# Mutating a minibinder against ribosomal protein bS6

The binder in this example covers a patch of the small ribosomal subunit protein bS6 from Akkermansia muciniphila. The patch consists of beta strands bearing a mixture of aromatic, aliphatic and charged side chains, together with a tyrosine-containing loop and an arginine-rich helix. The binder is a helical protein of 91 residues.

Target sequence: MRNYEALIVFNMKGTETPVEELISTVAAAMKEEGADITATENAGRREFAYESNHLSAGQYVTYTFSAEPSAIRPIRERLRLNPQIHLQYYKVLG

Starting binder sequence: NEEEENTPGGRIYHSKLLIAILPLIEMLLAIVKIKLRKAKKEGDEKAVRKLKEVRSDLYEFRKWAPGGDLDELEDVYKILKHIYKIVMAMN

All structures and binding effects described here are computed, and however reasonable they seem, none has been measured. Each step mutates the best design so far and is compared with it. Mutated residues always belong to the binder. The starting design has no reliably predicted position on the target.

Step 1. Glutamate goes in place of Asn6 in helix 1, and isoleucine in place of Arg11 in helix 2. Neither old residue has assignable contacts. Predicted affinity decreases, and the starting design stays. The variant also lacks a dependable placement, so no contacts can explain the difference.

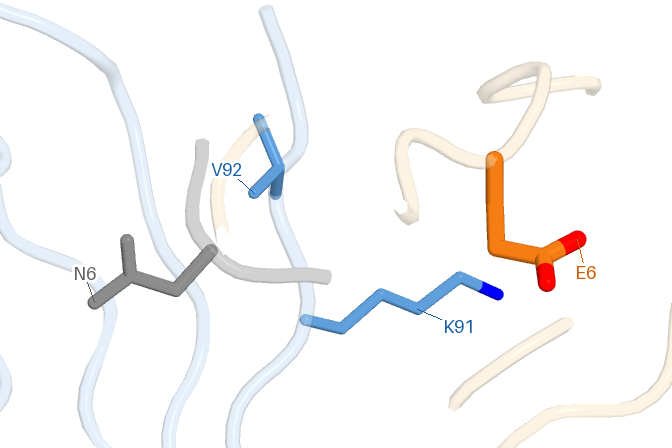
Glutamate in place of Asn6 near target Lys91 and Val92, with the old binder laid onto the new pose; in close-ups the old side chain is gray, the new one orange and target residues blue. Here and below, any dashes link polar atoms that lie close in one sampled model; a bond that most other predictions lack is treated as absent in the text.

Step 2. Helix 4 receives threonine in place of Glu72 and arginine in place of Ile79, again with no earlier contacts to consult. The pair is predicted to strengthen binding greatly, and both mutations are carried forward. The binder now has a defined position. Thr72 lies against target Tyr89 and hydrogen-bonds to target Arg76 and the backbone of Tyr90, while Arg79 rests on target Tyr50 and Leu87. A short hydroxyl-bearing residue may suit the close approach to the strand, but the two contributions cannot be separated here.

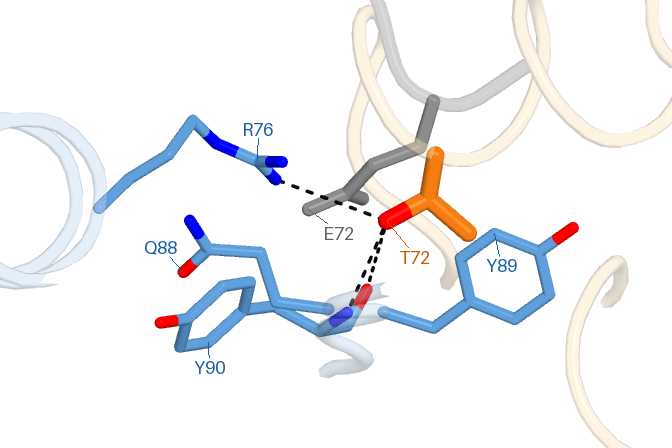
Threonine in place of Glu72 beside target Arg76, Gln88, Tyr89 and Tyr90, with the old binder superimposed on the new pose.

Step 3. Serine goes in place of Phe61, which grazes target Tyr89 from helix 3, and tyrosine in place of His82, which meets target Tyr50 from helix 4. Predicted affinity decreases, and neither is kept. Tyr82 still meets Tyr50, but Ser61 makes no lasting contact, and helix 3 loses hydrogen bonds to target Arg46 and Ala49. Removing the phenyl ring may unsettle that helix, although either mutation could be responsible.

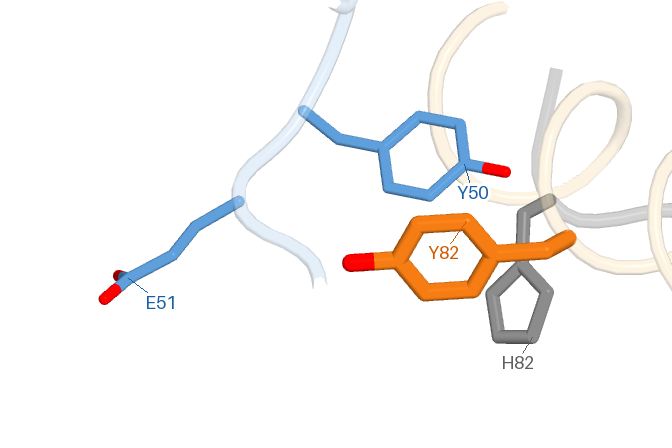
Tyrosine in place of His82, with target Tyr50 and Glu51.

Step 4. Helix 3 takes arginine in place of Glu60, which touches target Arg46 and forms a salt bridge with it. Predicted affinity is essentially unchanged, so glutamate stays. Arg60 sits near the like charge of Arg46 but lies against target Leu7 and Tyr60. That packing, along with new salt bridges elsewhere, may offset the repulsion, or the original bridge may be worth little.

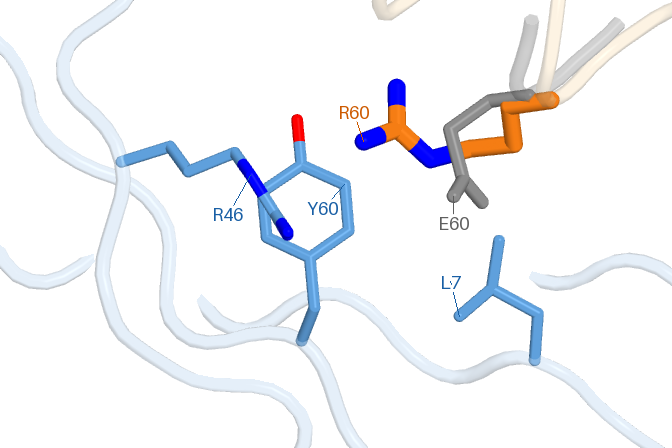
Arginine in place of Glu60, with target Leu7, Arg46 and Tyr60.

Step 5. The mutation is isoleucine in place of Val76, a helix 4 residue resting on target Tyr89. It is predicted to strengthen binding and is retained. Ile76 has the same partner, so its extra carbon probably fills the space beside the aromatic ring more completely.

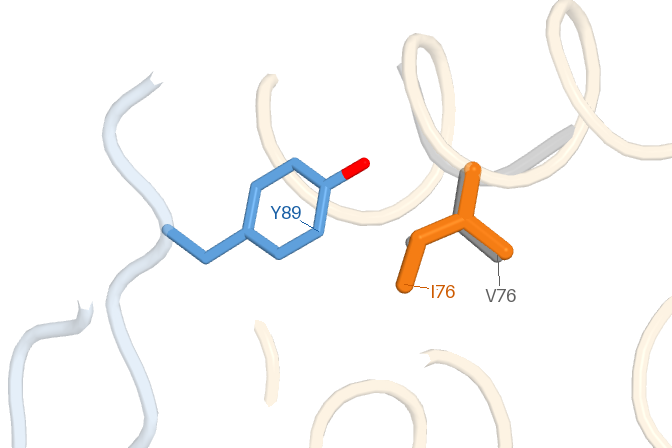
Isoleucine in place of Val76, with target Tyr89.

Step 6. Valine goes in place of Arg79 in helix 4, which at this stage hydrogen-bonds to target Ser52. Predicted affinity decreases, and arginine stays. Val79 touches target Tyr50, but its side chain cannot hydrogen-bond. Binder Asp75 also loses its hold on target Tyr89, and binder Ile83 parts from Tyr50. Reaching this target loop seems to call for a long side chain with a polar tip.

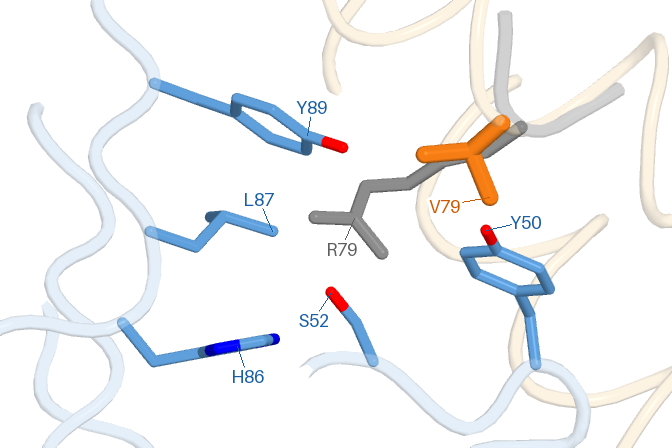
Valine in place of Arg79, with target Tyr50, Ser52, His86, Leu87 and Tyr89.

Step 7. Helix 4 receives lysine in place of His82, a neighbor of target Tyr50. This is predicted to weaken binding slightly and is set aside. Lys82 keeps the contact, and binder Arg79 even adds a hydrogen bond to Tyr50, so the contacts do not explain the decline. A rigid ring may lie against tyrosine a little better than a flexible chain does.

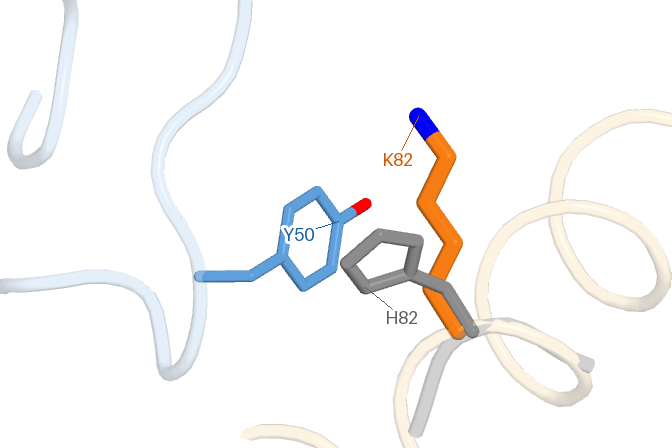
Lysine in place of His82, with target Tyr50.

Step 8. Threonine goes in place of Val54, which contacts target Ala49 from helix 3. Predicted affinity decreases a little, and valine remains. Thr54 instead touches and hydrogen-bonds to target Tyr50, which loses its contact with binder His82. The new bond may not repay the lost packing and the cost of stripping water from a hydroxyl group.

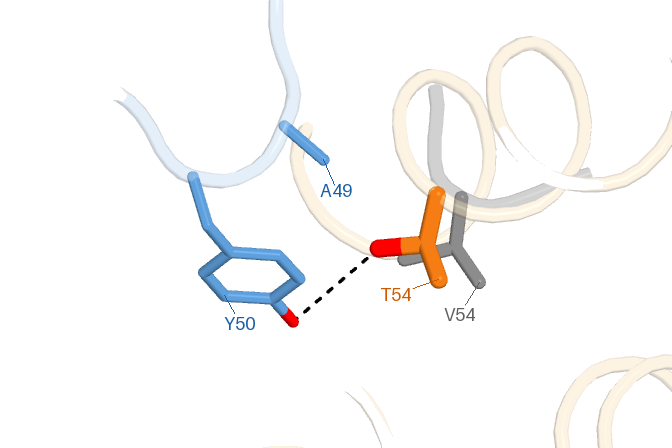
Threonine in place of Val54, with target Ala49 and Tyr50.

Step 9. The loop between helices 3 and 4 takes tyrosine in place of Gly67, whose backbone hydrogen-bonds to that of target Val92. Predicted affinity decreases sharply, and glycine stays. The backbone bond survives, although binder Ser56 loses its bond to target Arg46 and binder Ile83 leaves target Tyr50. Glycine allows backbone angles that other residues resist, so tyrosine may strain the loop and shift both flanking helices.

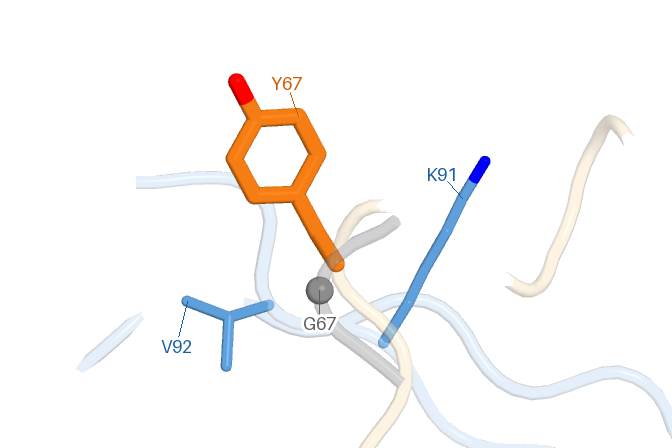
Tyrosine in place of Gly67, with target Lys91 and Val92.

Step 10. Methionine goes in place of Trp64 in helix 3, whose rings span two target strands, touching Glu5, Ala6 and Leu7 on one and Tyr89, Tyr90 and Lys91 on the other. The mutation is predicted to weaken binding greatly and is dropped. Met64 reaches all these partners except Ala6, while hydrogen bonds to target Arg46 and Ala49 disappear elsewhere. A thin, flexible chain probably cannot cover the sheet as a broad ring does.

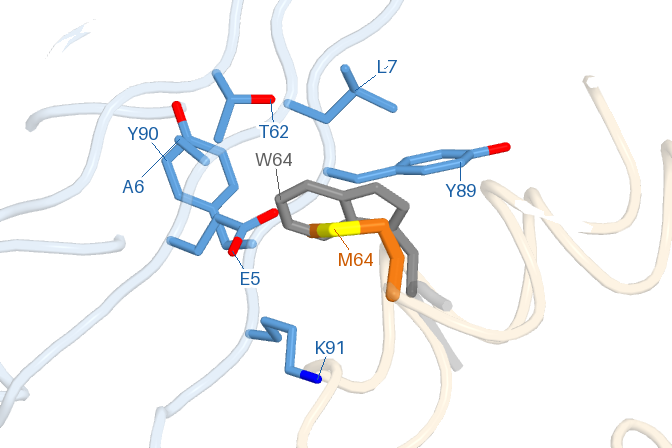
Methionine in place of Trp64, with target Glu5 to Leu7, Thr62 and Tyr89 to Lys91.

Step 11. Tyrosine goes in place of both Trp64, which spans those two strands, and Thr72, which touches target Tyr89 and bonds to the Tyr90 backbone. Predicted affinity decreases steeply, and both mutations are discarded. The binder can no longer be placed reliably. A bulky ring may not fit where threonine approaches the strand, but neither mutation is tested alone.

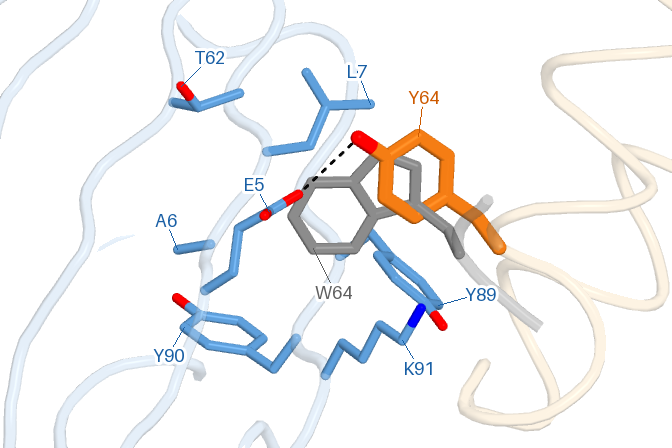
Tyrosine in place of Trp64, with target Glu5 to Leu7, Thr62 and Tyr89 to Lys91.

Step 12. Methionine goes in place of both Glu53 and Ile76. Glu53, in helix 3, touches target Ala49 near the like charge of target Glu47, and Ile76 rests on target Tyr89. The pair is predicted to weaken binding and is not kept. Met53 lies along target Glu47, Phe48 and Ala49, and Met76 still meets Tyr89, but binder Trp64 loses target Tyr90 and helix 3 loses hydrogen bonds. Perhaps position 76 needs isoleucine's branched shape, though either mutation could carry the cost.

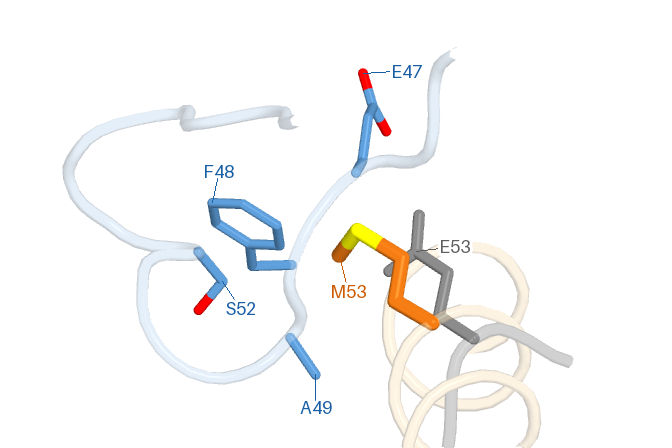
Methionine in place of Glu53, with target Glu47, Phe48, Ala49 and Ser52.

Step 13. Helix 3 takes arginine in place of Trp64, the residue lying across the target strands around Leu7 and Tyr89. Predicted affinity decreases greatly, and tryptophan stays. No trustworthy arrangement of the complex emerges. A positive charge is probably ill suited to this partly nonpolar patch beside target Lys91.

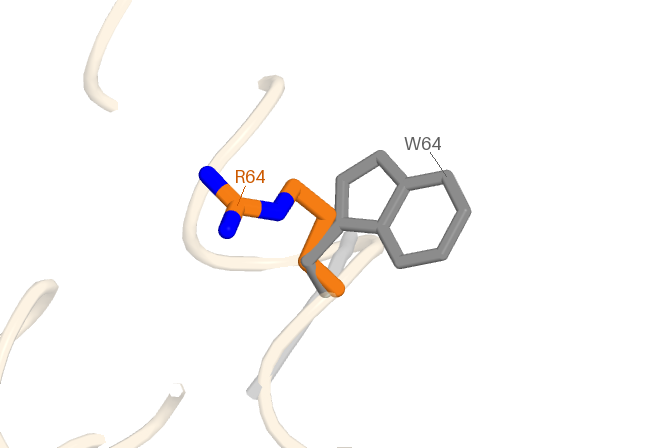
Arginine in place of Trp64, with the old binder superimposed on the new pose and no target residue near enough to draw.

Step 14. Valine goes in place of Glu60 in helix 3, which now touches target Leu7 as well as its salt-bridge partner, Arg46. The mutation is predicted to strengthen binding slightly and is carried forward. Val60 only brushes target Leu7, Arg46 and Tyr60. Together with step 4, this suggests that the salt bridge adds little, perhaps because partly burying a carboxylate costs as much as the pairing returns.

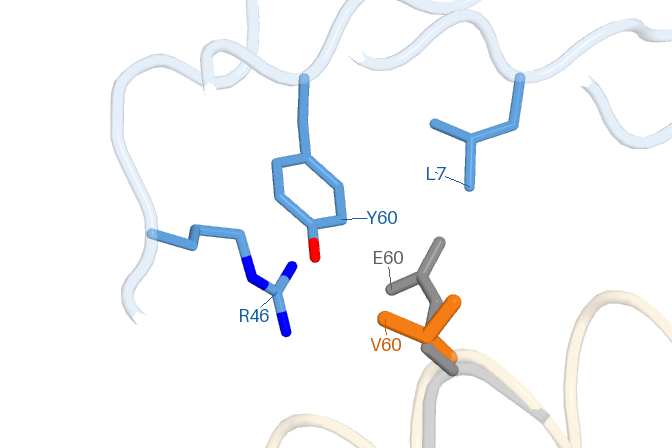
Valine in place of Glu60, with target Leu7, Arg46 and Tyr60.

Step 15. The binder loop receives leucine in place of Gly68, which lightly contacts target Tyr90 and Lys91. Predicted affinity decreases sharply, so glycine remains. Leu68 meets target Leu7 and Tyr89, but with the binder docked differently. The original arrangement probably lacks the room or backbone freedom for leucine.

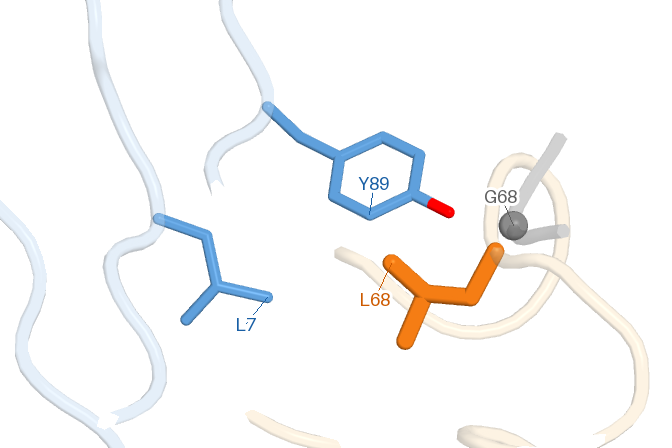
Leucine in place of Gly68 beside target Leu7 and Tyr89, with the old binder superimposed on the new pose.

Step 16. Tryptophan goes in place of Asp71, a helix 4 residue that lies against target Arg76 and forms a salt bridge with it. Predicted affinity stays about level, and aspartate is retained. Trp71 rests on target Arg76 and Gln88, while binder Glu2 gains a salt bridge to target Arg73. These gains plausibly balance the lost charge pair.

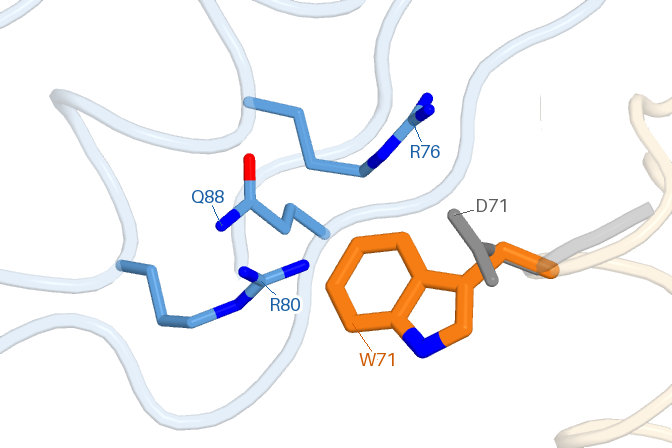
Tryptophan in place of Asp71, with target Arg76, Arg80 and Gln88.

Step 17. Helix 3 takes phenylalanine in place of Trp64, which still covers target Glu5 to Leu7 and Tyr89 to Lys91. Predicted affinity hardly changes, and tryptophan stays. Phe64 keeps all these partners except Tyr90. Set beside methionine and arginine, this result suggests that a flat aromatic face matters more than tryptophan's full size.

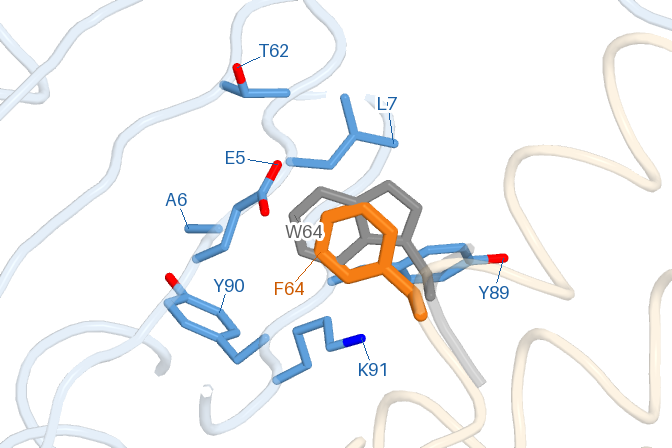
Phenylalanine in place of Trp64, with target Glu5 to Leu7, Thr62 and Tyr89 to Lys91.

Step 18. Valine goes in place of Glu53, which sits against the like-charged target Glu47, and glutamate in place of Asp71, the partner of target Arg76. Predicted affinity increases slightly, and both are kept. Val53 contacts target Glu47 and Phe48, while the longer Glu71 forms salt bridges with target Arg76 and Arg80, though it nears target Glu77. Relief of repulsion at position 53, the added bridge, or both may account for the gain.

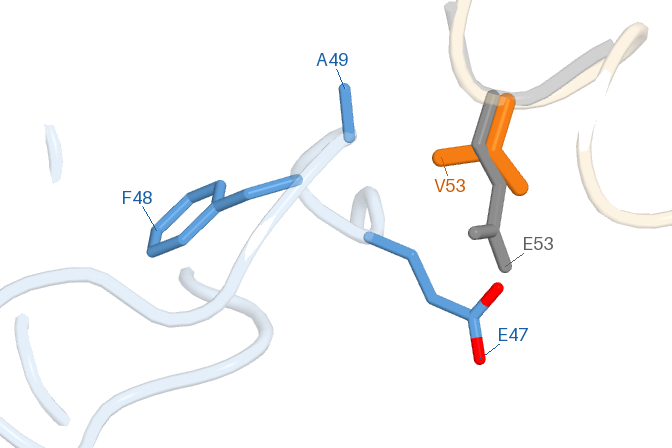
Valine in place of Glu53, with target Glu47, Phe48 and Ala49.

The design from step 18 is the best overall, with predicted affinity far above that of the start. It carries Val53, Val60, Glu71, Thr72, Ile76 and Arg79.

Final binder sequence: NEEEENTPGGRIYHSKLLIAILPLIEMLLAIVKIKLRKAKKEGDEKAVRKLKVVRSDLYVFRKWAPGGDLETLEDIYKRLKHIYKIVMAMN

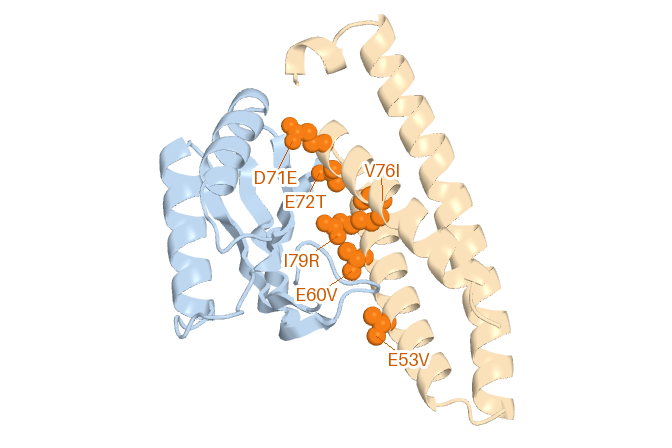
The whole final complex, with the target pale blue, the binder pale orange and side chains that differ from the start shown as orange spheres.

Against this target, the predictions favor tryptophan or phenylalanine at binder position 64, lying across the strands that carry target Leu7 and Tyr89. They favor glycines at 67 and 68, in a loop where Gly67 and Asp69 pair with the backbone of target Val92 and Tyr90. Around target Tyr89, the preferred binder residues are a small, hydrogen-bonding threonine at 72 and a branched, nonpolar isoleucine at 76, accompanied by Phe61 and Asp75.

At the target loop containing Tyr50 and Ser52, the predictions favor a long, polar arginine at binder position 79 and, mildly, histidine at 82 and valine at 54. Smaller gains come with valine at 60, and with valine at 53 combined with glutamate at 71, which faces the arginines of the target helix. The changes to avoid are flexible or charged replacements for the ring at 64, bulky residues in place of the loop glycines, and a short nonpolar residue at 79. An extra hydrogen bond or salt bridge does not by itself ensure higher predicted affinity.